# Fitting a nanobody to a colicin E3-like ribonuclease domain

How does a binder cover greasy side chains without stranding the polar groups beside them? Hydrophobic surface benefits from burial, but amides and charges that lose their water need new partners. Our target, a bacterial colicin E3-like ribonuclease domain-containing protein, mixes both kinds of chemistry at one site.

The target sequence is: MSYIPKPKPCFLDGLQKFRVIGDRQIYRANDKYYSWDELHGEIEVFNKRGRHIMVLDAQGNYIKDAVNGRKIDVK

The starting nanobody (VHH) is: QVQLQESGGGLVQAGGSLRLSCATSTHLDHLQSVAWFRQAPGKEREFVAVLRLILDKTDYANSVKNRFTISRDNAKNTVYLQMNSLKPEDTAVYYCAASRRNSDDVSPSLFANWGQGTQVTVSS

Computed backbone of the complex, before any changes:
């Protein structure tokens, strides 16, 4: 299975880097967290508690709703 | 399907203030932007203000800068338009609109969801 690198330009380029979690760079804006999904070439969005809320394409457009149970530790 | 409902319109004298509300059927965290447009009789719908929800960036039409303020209350899933120093030329039907697309453009075509509008009338 091949990985899809974050493209240039990407929606994440304008967001502040927050922390590296599980070998993934996490980005933050307004109590939301974002990460690049190398497997699907998509952006995962998490709320302020780290729960997954939706998926965006590389340019920040909505693709689909949350995947149940997906979360990150933002503590 | 995101549903939007405006409220707060009415008749006000020039120099007065009104606050419009746009209630959304979904959490604001699921939207990329919420904007206000207005349409006076015989004119095209024109941009008034936008709140881009990712960074809370705002932008305004030149005709309303420093008089109007767009804001939000996430607990109520509501976006507001505070309108101060109102002028007769602000008379229009005001619409809120929402987009899940990420764009710097403010064309009405970028907004998939619209409210039904609320009338604002400013008398001299």
């Amino acid at each position: 299975m091949s990985y899809i690198p974050k493209p240039k330009p990407c929606f994440l380029d304008g967001l502040q880097k927050f922390r590296v979690i599980g070998d993934r760079q996490i980005y933050r804006a307004n109590d939301k967290y974002y990460s690049w999904d190398e497997l699907h070439g998509e952006i995962e969005v998490f709320n302020k508690r780290g729960r997954h809320i939706m998926v965006l394409d590389a340019q920040g457009n909505y693709i689909k709703d949350a995947v149940n149970g997906r979360k990150i530790d933002v503590k | 399907q995101v549903q939007l409902q405006e409220s707060g319109g009415g008749l006000v004298q020039a120099g007065g203030s009104l606050r419009l509300s746009c209630a959304t059927s979904t959490h604001l965290d699921h939207l990329q932007s919420v904007a206000w447009f207005r349409q006076a009789p015989g004119k095209e719908r024109e941009f008034v203000a936008v709140l881009r929800l990712i960074l809370d960036k705002t932008d305004y039409a030149n005709s309303v800068k420093n008089r109007f303020t767009i804001s939000r209350d996430n607990a109520k899933n509501t976006v507001y338009l505070q309108m101060n120093s109102l002028k007769p030329e602000d008379t229009a039907v005001y619409y809120c609109a929402a987009s899940r697309r990420n764009s710097d453009d403010v064309s009405p075509s970028l907004f998939a969801n619209w409210g039904q509008g609320t009338q604002v009338t400013v008398s001299s």

All structures and binding effects here are computed, and none is measured. Numbering runs sequentially along each chain, following no antibody scheme.

In the starting model, the binder's CDR1 reaches target K32 and G60, CDR2 meets target F11 and N30, and CDR3 contacts target F11 and the loop from Q59 to D65. Each variant is built on, and compared with, the best design so far, the incumbent.

## 1. D104N

Is there any binding penalty from D104N in CDR3? None is predicted, and no bonus either. Neither aspartate nor asparagine keeps a contact with the target, so removing the charge plausibly changes little. The starting design remains the incumbent.

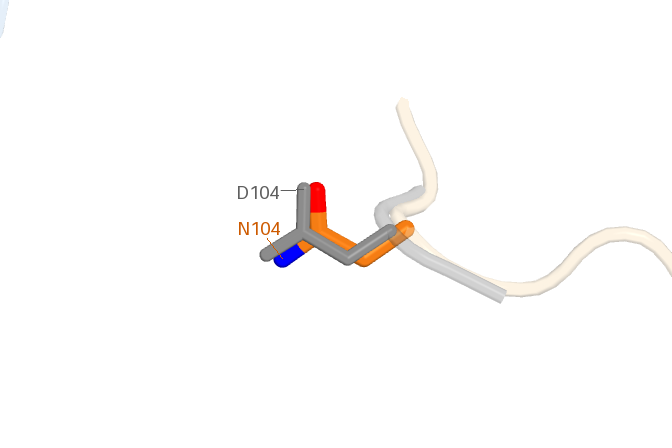
D104N is shown with the old side chain gray and the new one orange; target residues, blue in these close-ups, are here too distant to draw. The close-ups each come from a single predicted structure, whose polar contacts are dashed; the description keeps to bonds found in a majority of the models.

## 2. R101K and N102H

Would you expect R101K with N102H, both in CDR3, to bind less well than the incumbent? Yes, weaker binding is predicted. Binder R101 only grazes target N61, but N102 packs against target F11 and G60, hydrogen-bonds to the Q59 backbone, and bonds to N61 through its own backbone. The variant cannot be placed reliably. Disturbing N102 is the likelier cause, though the pair leaves blame unassigned, and neither replacement is kept.

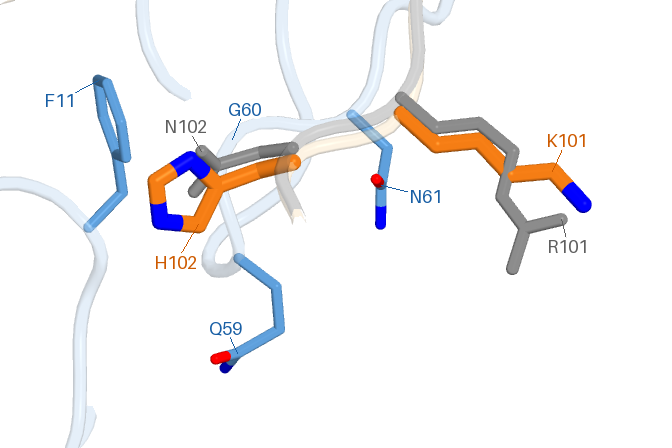
N102H and R101K are shown with target F11, Q59, G60 and N61.

## 3. R100S

Can you tell me whether R100S affects binding? It seems to: predicted binding weakens greatly. This CDR3 arginine lies against target Y62, shares a backbone-to-backbone hydrogen bond with it, and forms a salt bridge to target D65. The serine variant has no dependable pose, but so short a side chain presumably supplies neither the packing nor the reach. R100 stays.

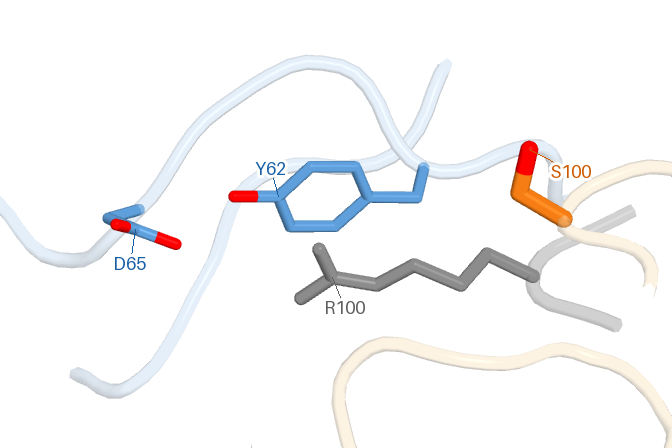
R100S is shown with target Y62 and D65.

## 4. R100V

Does R100V carry a penalty? Yes, a large one in the model. Valine is hydrophobic, but short and branched close to the backbone, so it probably cannot lie along target Y62 as arginine does. Its actual contacts are unresolved, and the incumbent stands.

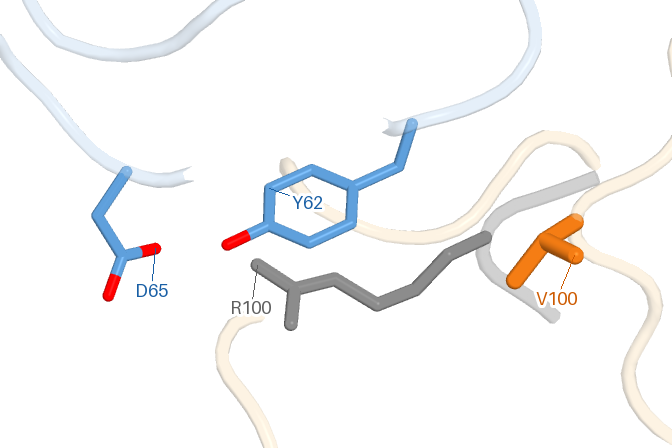
R100V appears beside target Y62 and D65.

## 5. L53P

Should we anticipate weaker binding from L53P in CDR2? Yes, that is the prediction. Binder L53 only brushes target N30, and the variant's placement is uncertain, so contacts explain little. Proline restricts the backbone and removes its amide hydrogen, which may distort the loop holding binder I54 against target F11. Leucine is retained.

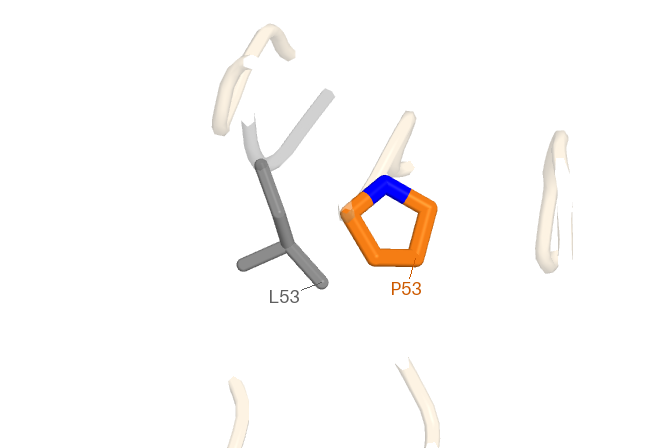
L53P is shown with no target residue near enough to draw.

## 6. H30L and K57T

Do H30L in CDR1 and K57T in CDR2 together affect binding? They seem to: predicted binding improves. Binder H30 merely skims target I53 and M54, whereas leucine packs against I53, an aliphatic partner on a target strand. Binder position 57 has no lasting contact before or after.

The new packing is the likelier source of the gain, although neither replacement is tested alone. The salt bridge from binder R100 to target D65 disappears, suggesting it is dispensable. Both replacements enter the new incumbent.

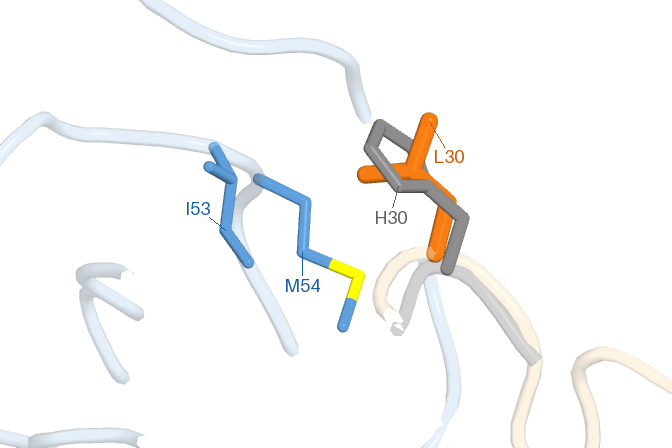
H30L is shown with target I53 and M54.

## 7. R100W

Any cost to binding from R100W? Yes, a heavy one is computed. The incumbent's arginine still has its packing and backbone bond with target Y62, while the tryptophan variant finds no trustworthy position. An aromatic ring might seem a natural partner for tyrosine, but rigid bulk apparently cannot stand in for a slender, flexible cation. Arginine remains.

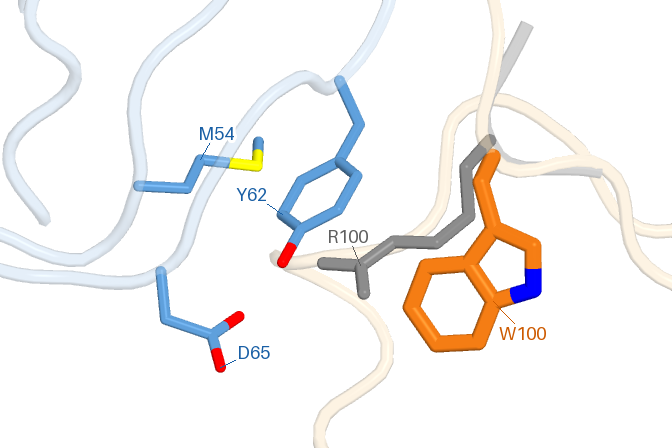
R100W, laid onto the earlier design's pose, is shown with target M54, Y62 and D65.

## 8. R100T

Would the R100T variant be expected to bind less well than the incumbent? Yes, far less well. Threonine is small and polar, and the model cannot say where this variant sits. With serine, valine and tryptophan also faring badly, we can infer that the surface around target Y62 favors arginine's combination of length, flexibility and charge. The incumbent is unchanged.

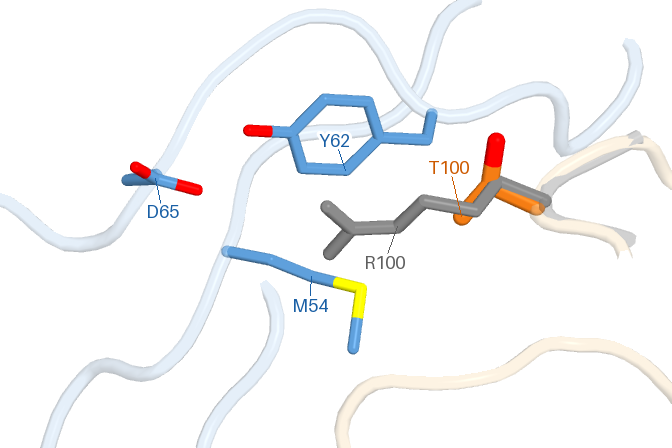
R100T appears with target M54, Y62 and D65.

## 9. L30W

Can you say whether L30W changes binding? It appears to: modelled binding weakens. Binder L30 rests against target I53, and with tryptophan no clear bound arrangement emerges. The patch may suit a moderate aliphatic group better than a broad ring, so L30 is kept.

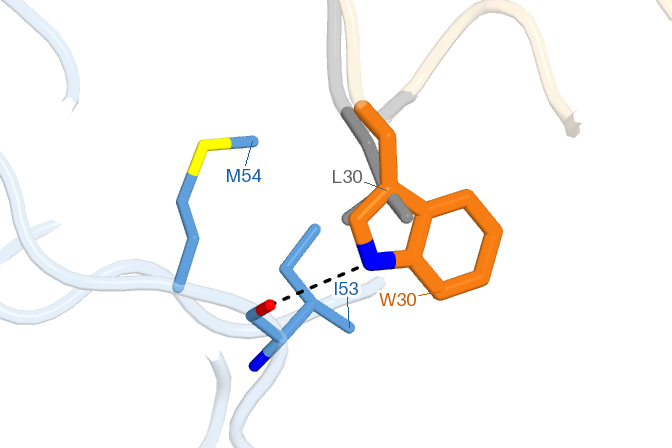
L30W is shown with target I53 and M54.

## 10. Q32M

Is there a penalty for Q32M in CDR1? None; the prediction is a bonus. Glutamine hydrogen-bonds to the backbone of target G60, and methionine gives that up to pack against target F11. A flexible thioether suits an aromatic ring and costs less to desolvate than an amide, which may explain the gain. Meanwhile, binder D56 switches from packing against target N30 to hydrogen-bonding with it. M32 joins the incumbent.

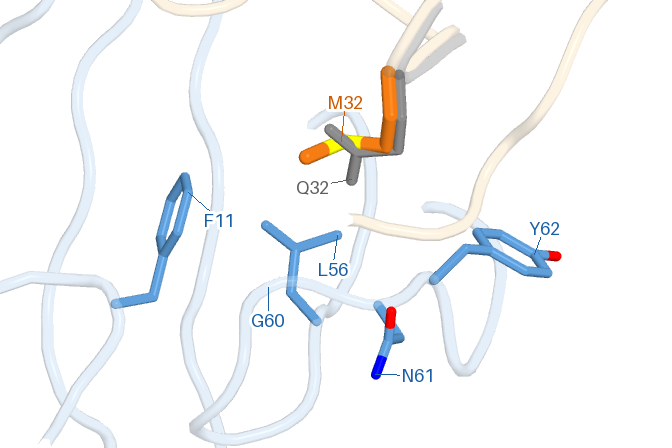
Q32M is shown with target F11, L56, G60, N61 and Y62.

## 11. D104R

Would you anticipate weaker binding with D104R? No, comparable binding is predicted. Even with its charge reversed, binder position 104 forms no persistent target contact. Elsewhere, binder D29 comes near the like-charged target D31, with no evident net cost. The incumbent keeps D104.

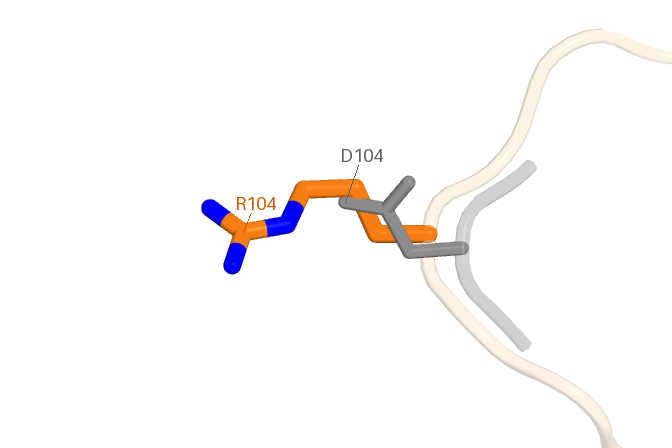
D104R is shown with no target residue within drawing range.

## 12. L31Q

Does L31Q in CDR1 make a difference to binding? It seems to: computed binding weakens. Both side chains only graze target K32, and binder M32 even gains packing against target L56, so the contacts do not explain the loss. Leucine may help shape its own loop, and it stays.

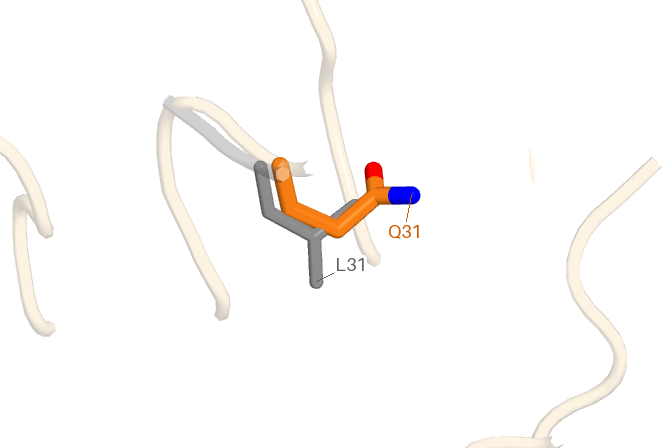
L31Q is shown without target residues, none being close enough.

## 13. L30V and I54M

Any penalty from combining L30V in CDR1 with I54M in CDR2? Yes, one is predicted. The shorter valine reduces the packing against target I53 to a light touch on that residue and target M54. In the incumbent, binder I54 packs against target F11 and Y34, and its backbone hydrogen-bonds to target N30. Methionine instead meets F11 and L15 and lacks that bond.

Binder D56 also loses its bond to target N30, while R100 regains its salt bridge to target D65. Either replacement could be responsible, and neither is carried forward.

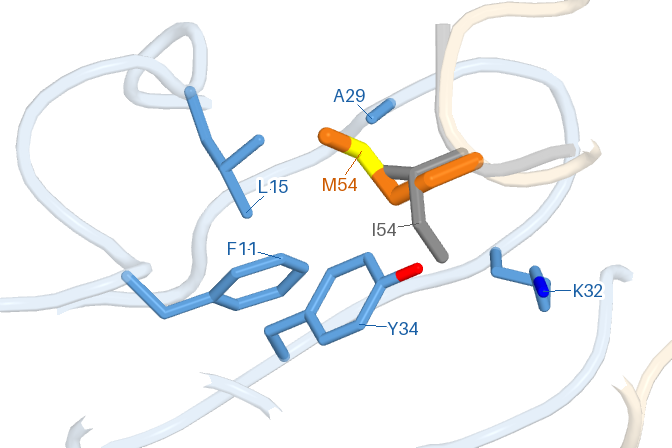
I54M is shown with target F11, L15, A29, K32 and Y34.

## 14. L53V and L55Y

Should L53V with L55Y, both in CDR2, bind less well than the incumbent? Yes, much weaker binding is expected. Binder position 53 remains peripheral, brushing target K32 as well as N30. Binder L55 lightly touches target G14, L15, A29 and N30, whereas tyrosine settles against L15, and the bond from binder D56 to target N30 is lost. The loop may be pushed out of register, though we cannot say by which replacement. Both are dropped.

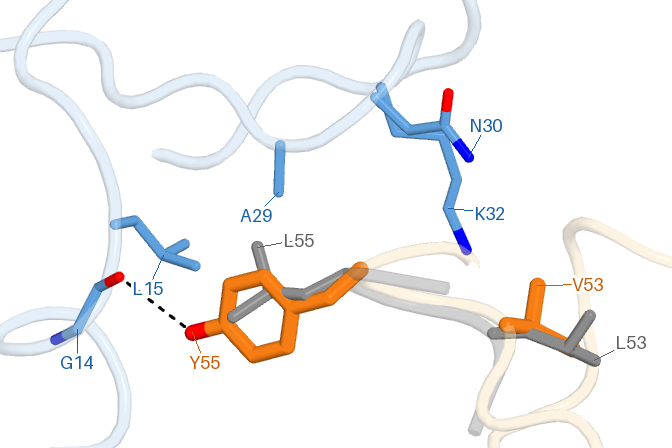
L55Y and L53V are shown with target G14, L15, A29, N30 and K32.

## 15. R52Y

Can you tell me whether R52Y in CDR2 affects binding? Apparently so: predicted binding weakens. Neither residue holds a contact with the target, so the interface offers no direct explanation. An effect on loop shape is possible. R52 is retained.

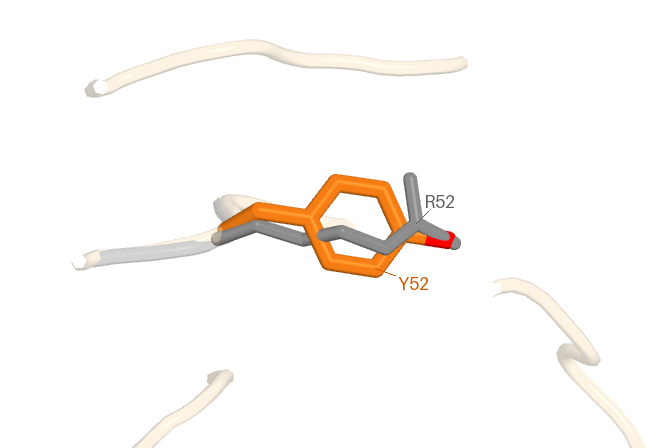
R52Y is shown with no target residue close enough to include.

## 16. I54V

Does I54V cost any binding? No; it brings a large predicted bonus. Valine, one carbon smaller, preserves the packing against target F11 and the backbone hydrogen bond to target N30, but no longer packs against target Y34.

Perhaps isoleucine crowds this spot and trimming it lets CDR2 sit more comfortably. The earlier methionine variant also left Y34, but it sacrificed the N30 bond and carried a second replacement. V54 enters the incumbent.

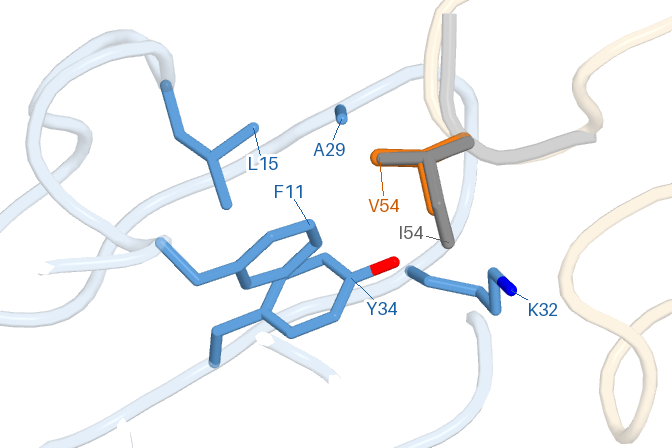
I54V is shown with target F11, L15, A29, K32 and Y34.

## 17. N102D

Would one expect N102D to bind less well than the incumbent? Yes, far weaker binding is predicted. Aspartate retains the packing against target F11 and G60 and the backbone bond to target N61, but loses the hydrogen bond to the Q59 backbone. Asparagine can donate to a backbone carbonyl and aspartate cannot, so the loss probably reflects a missing donor and a poorly compensated charge. N102 stays.

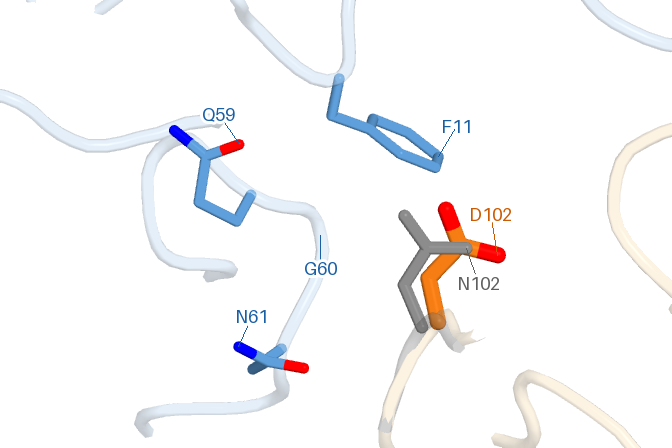
N102D appears with target F11, Q59, G60 and N61.

## 18. N102R

Does N102R alter binding? It seems to: modelled binding falls sharply. Arginine keeps the contact with target F11 and the backbone bond to N61, but loses both the G60 packing and the Q59 bond. It has donors to spare, yet presumably holds them too far out for this loop. The incumbent stands.

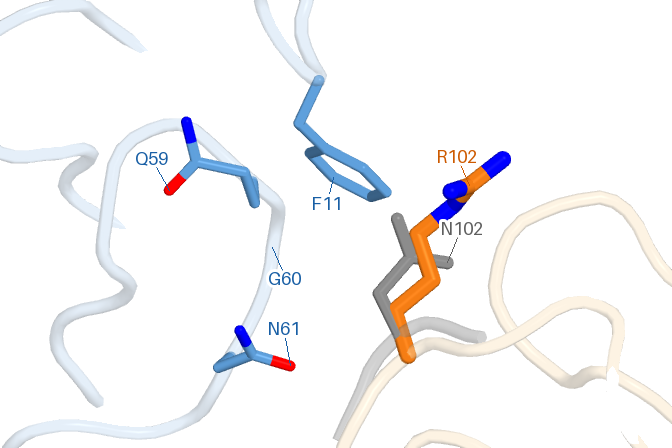
N102R is shown with target F11, Q59, G60 and N61.

## 19. M32L

Any binding penalty from M32L? Yes, the model predicts one. Methionine reaches target F11, while leucine only skims target M54, G60, N61 and Y62. Hydrophobicity alone appears insufficient, and the longer, unbranched chain is probably what matters. M32 is kept.

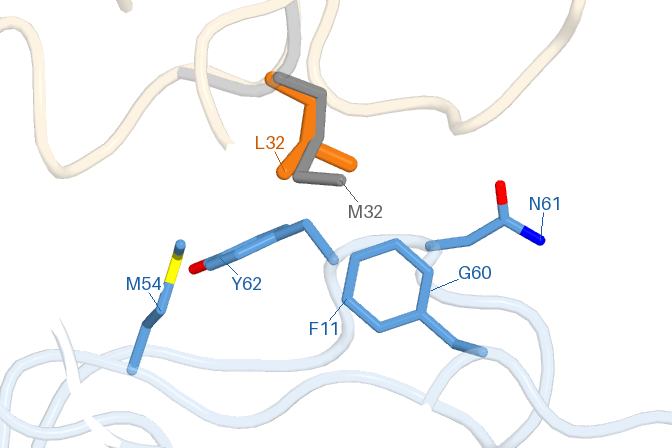
M32L is shown with target F11, M54, G60, N61 and Y62.

## What does this target want?

The best design carries H30L, Q32M, I54V and K57T, and is predicted to bind far better than the start, with a confidently modelled interface.

Its sequence is: QVQLQESGGGLVQAGGSLRLSCATSTHLDLLMSVAWFRQAPGKEREFVAVLRLVLDTTDYANSVKNRFTISRDNAKNTVYLQMNSLKPEDTAVYYCAASRRNSDDVSPSLFANWGQGTQVTVSS

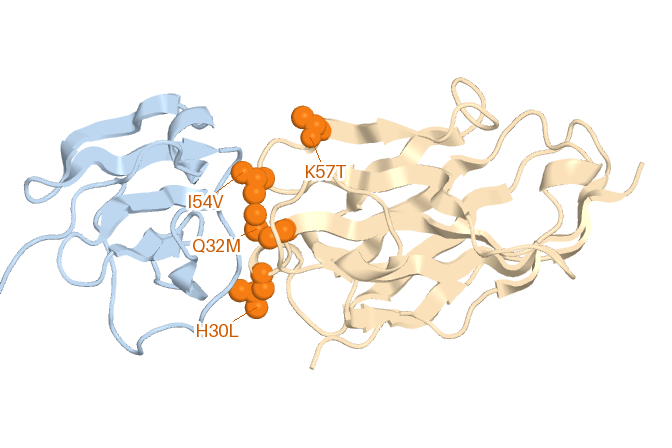
The final complex shows the target in pale blue and the binder in pale orange, with side chains changed by H30L, Q32M, I54V and K57T as orange spheres.

The predictions favor closely fitted hydrophobic groups on the binder: a long, flexible M32 and a compact V54 against target F11, and a medium aliphatic L30 against target I53. In CDR3 they favor R100 along target Y62, even without a salt bridge, and N102 as a short, neutral donor to the target Q59 backbone. Hydrogen bonds from binder D56 and the V54 backbone to target N30, and from the binder D29 backbone to target K32, complete the interface.

They disfavor replacing binder R100 or N102, putting a bulky ring at position 30 or proline at 53, and CDR2 changes that give up the bonds to target N30. Binder position 104 tolerates both replacements tried, but L31 and R52 do not tolerate theirs, so a residue with little target contact is not necessarily free to change.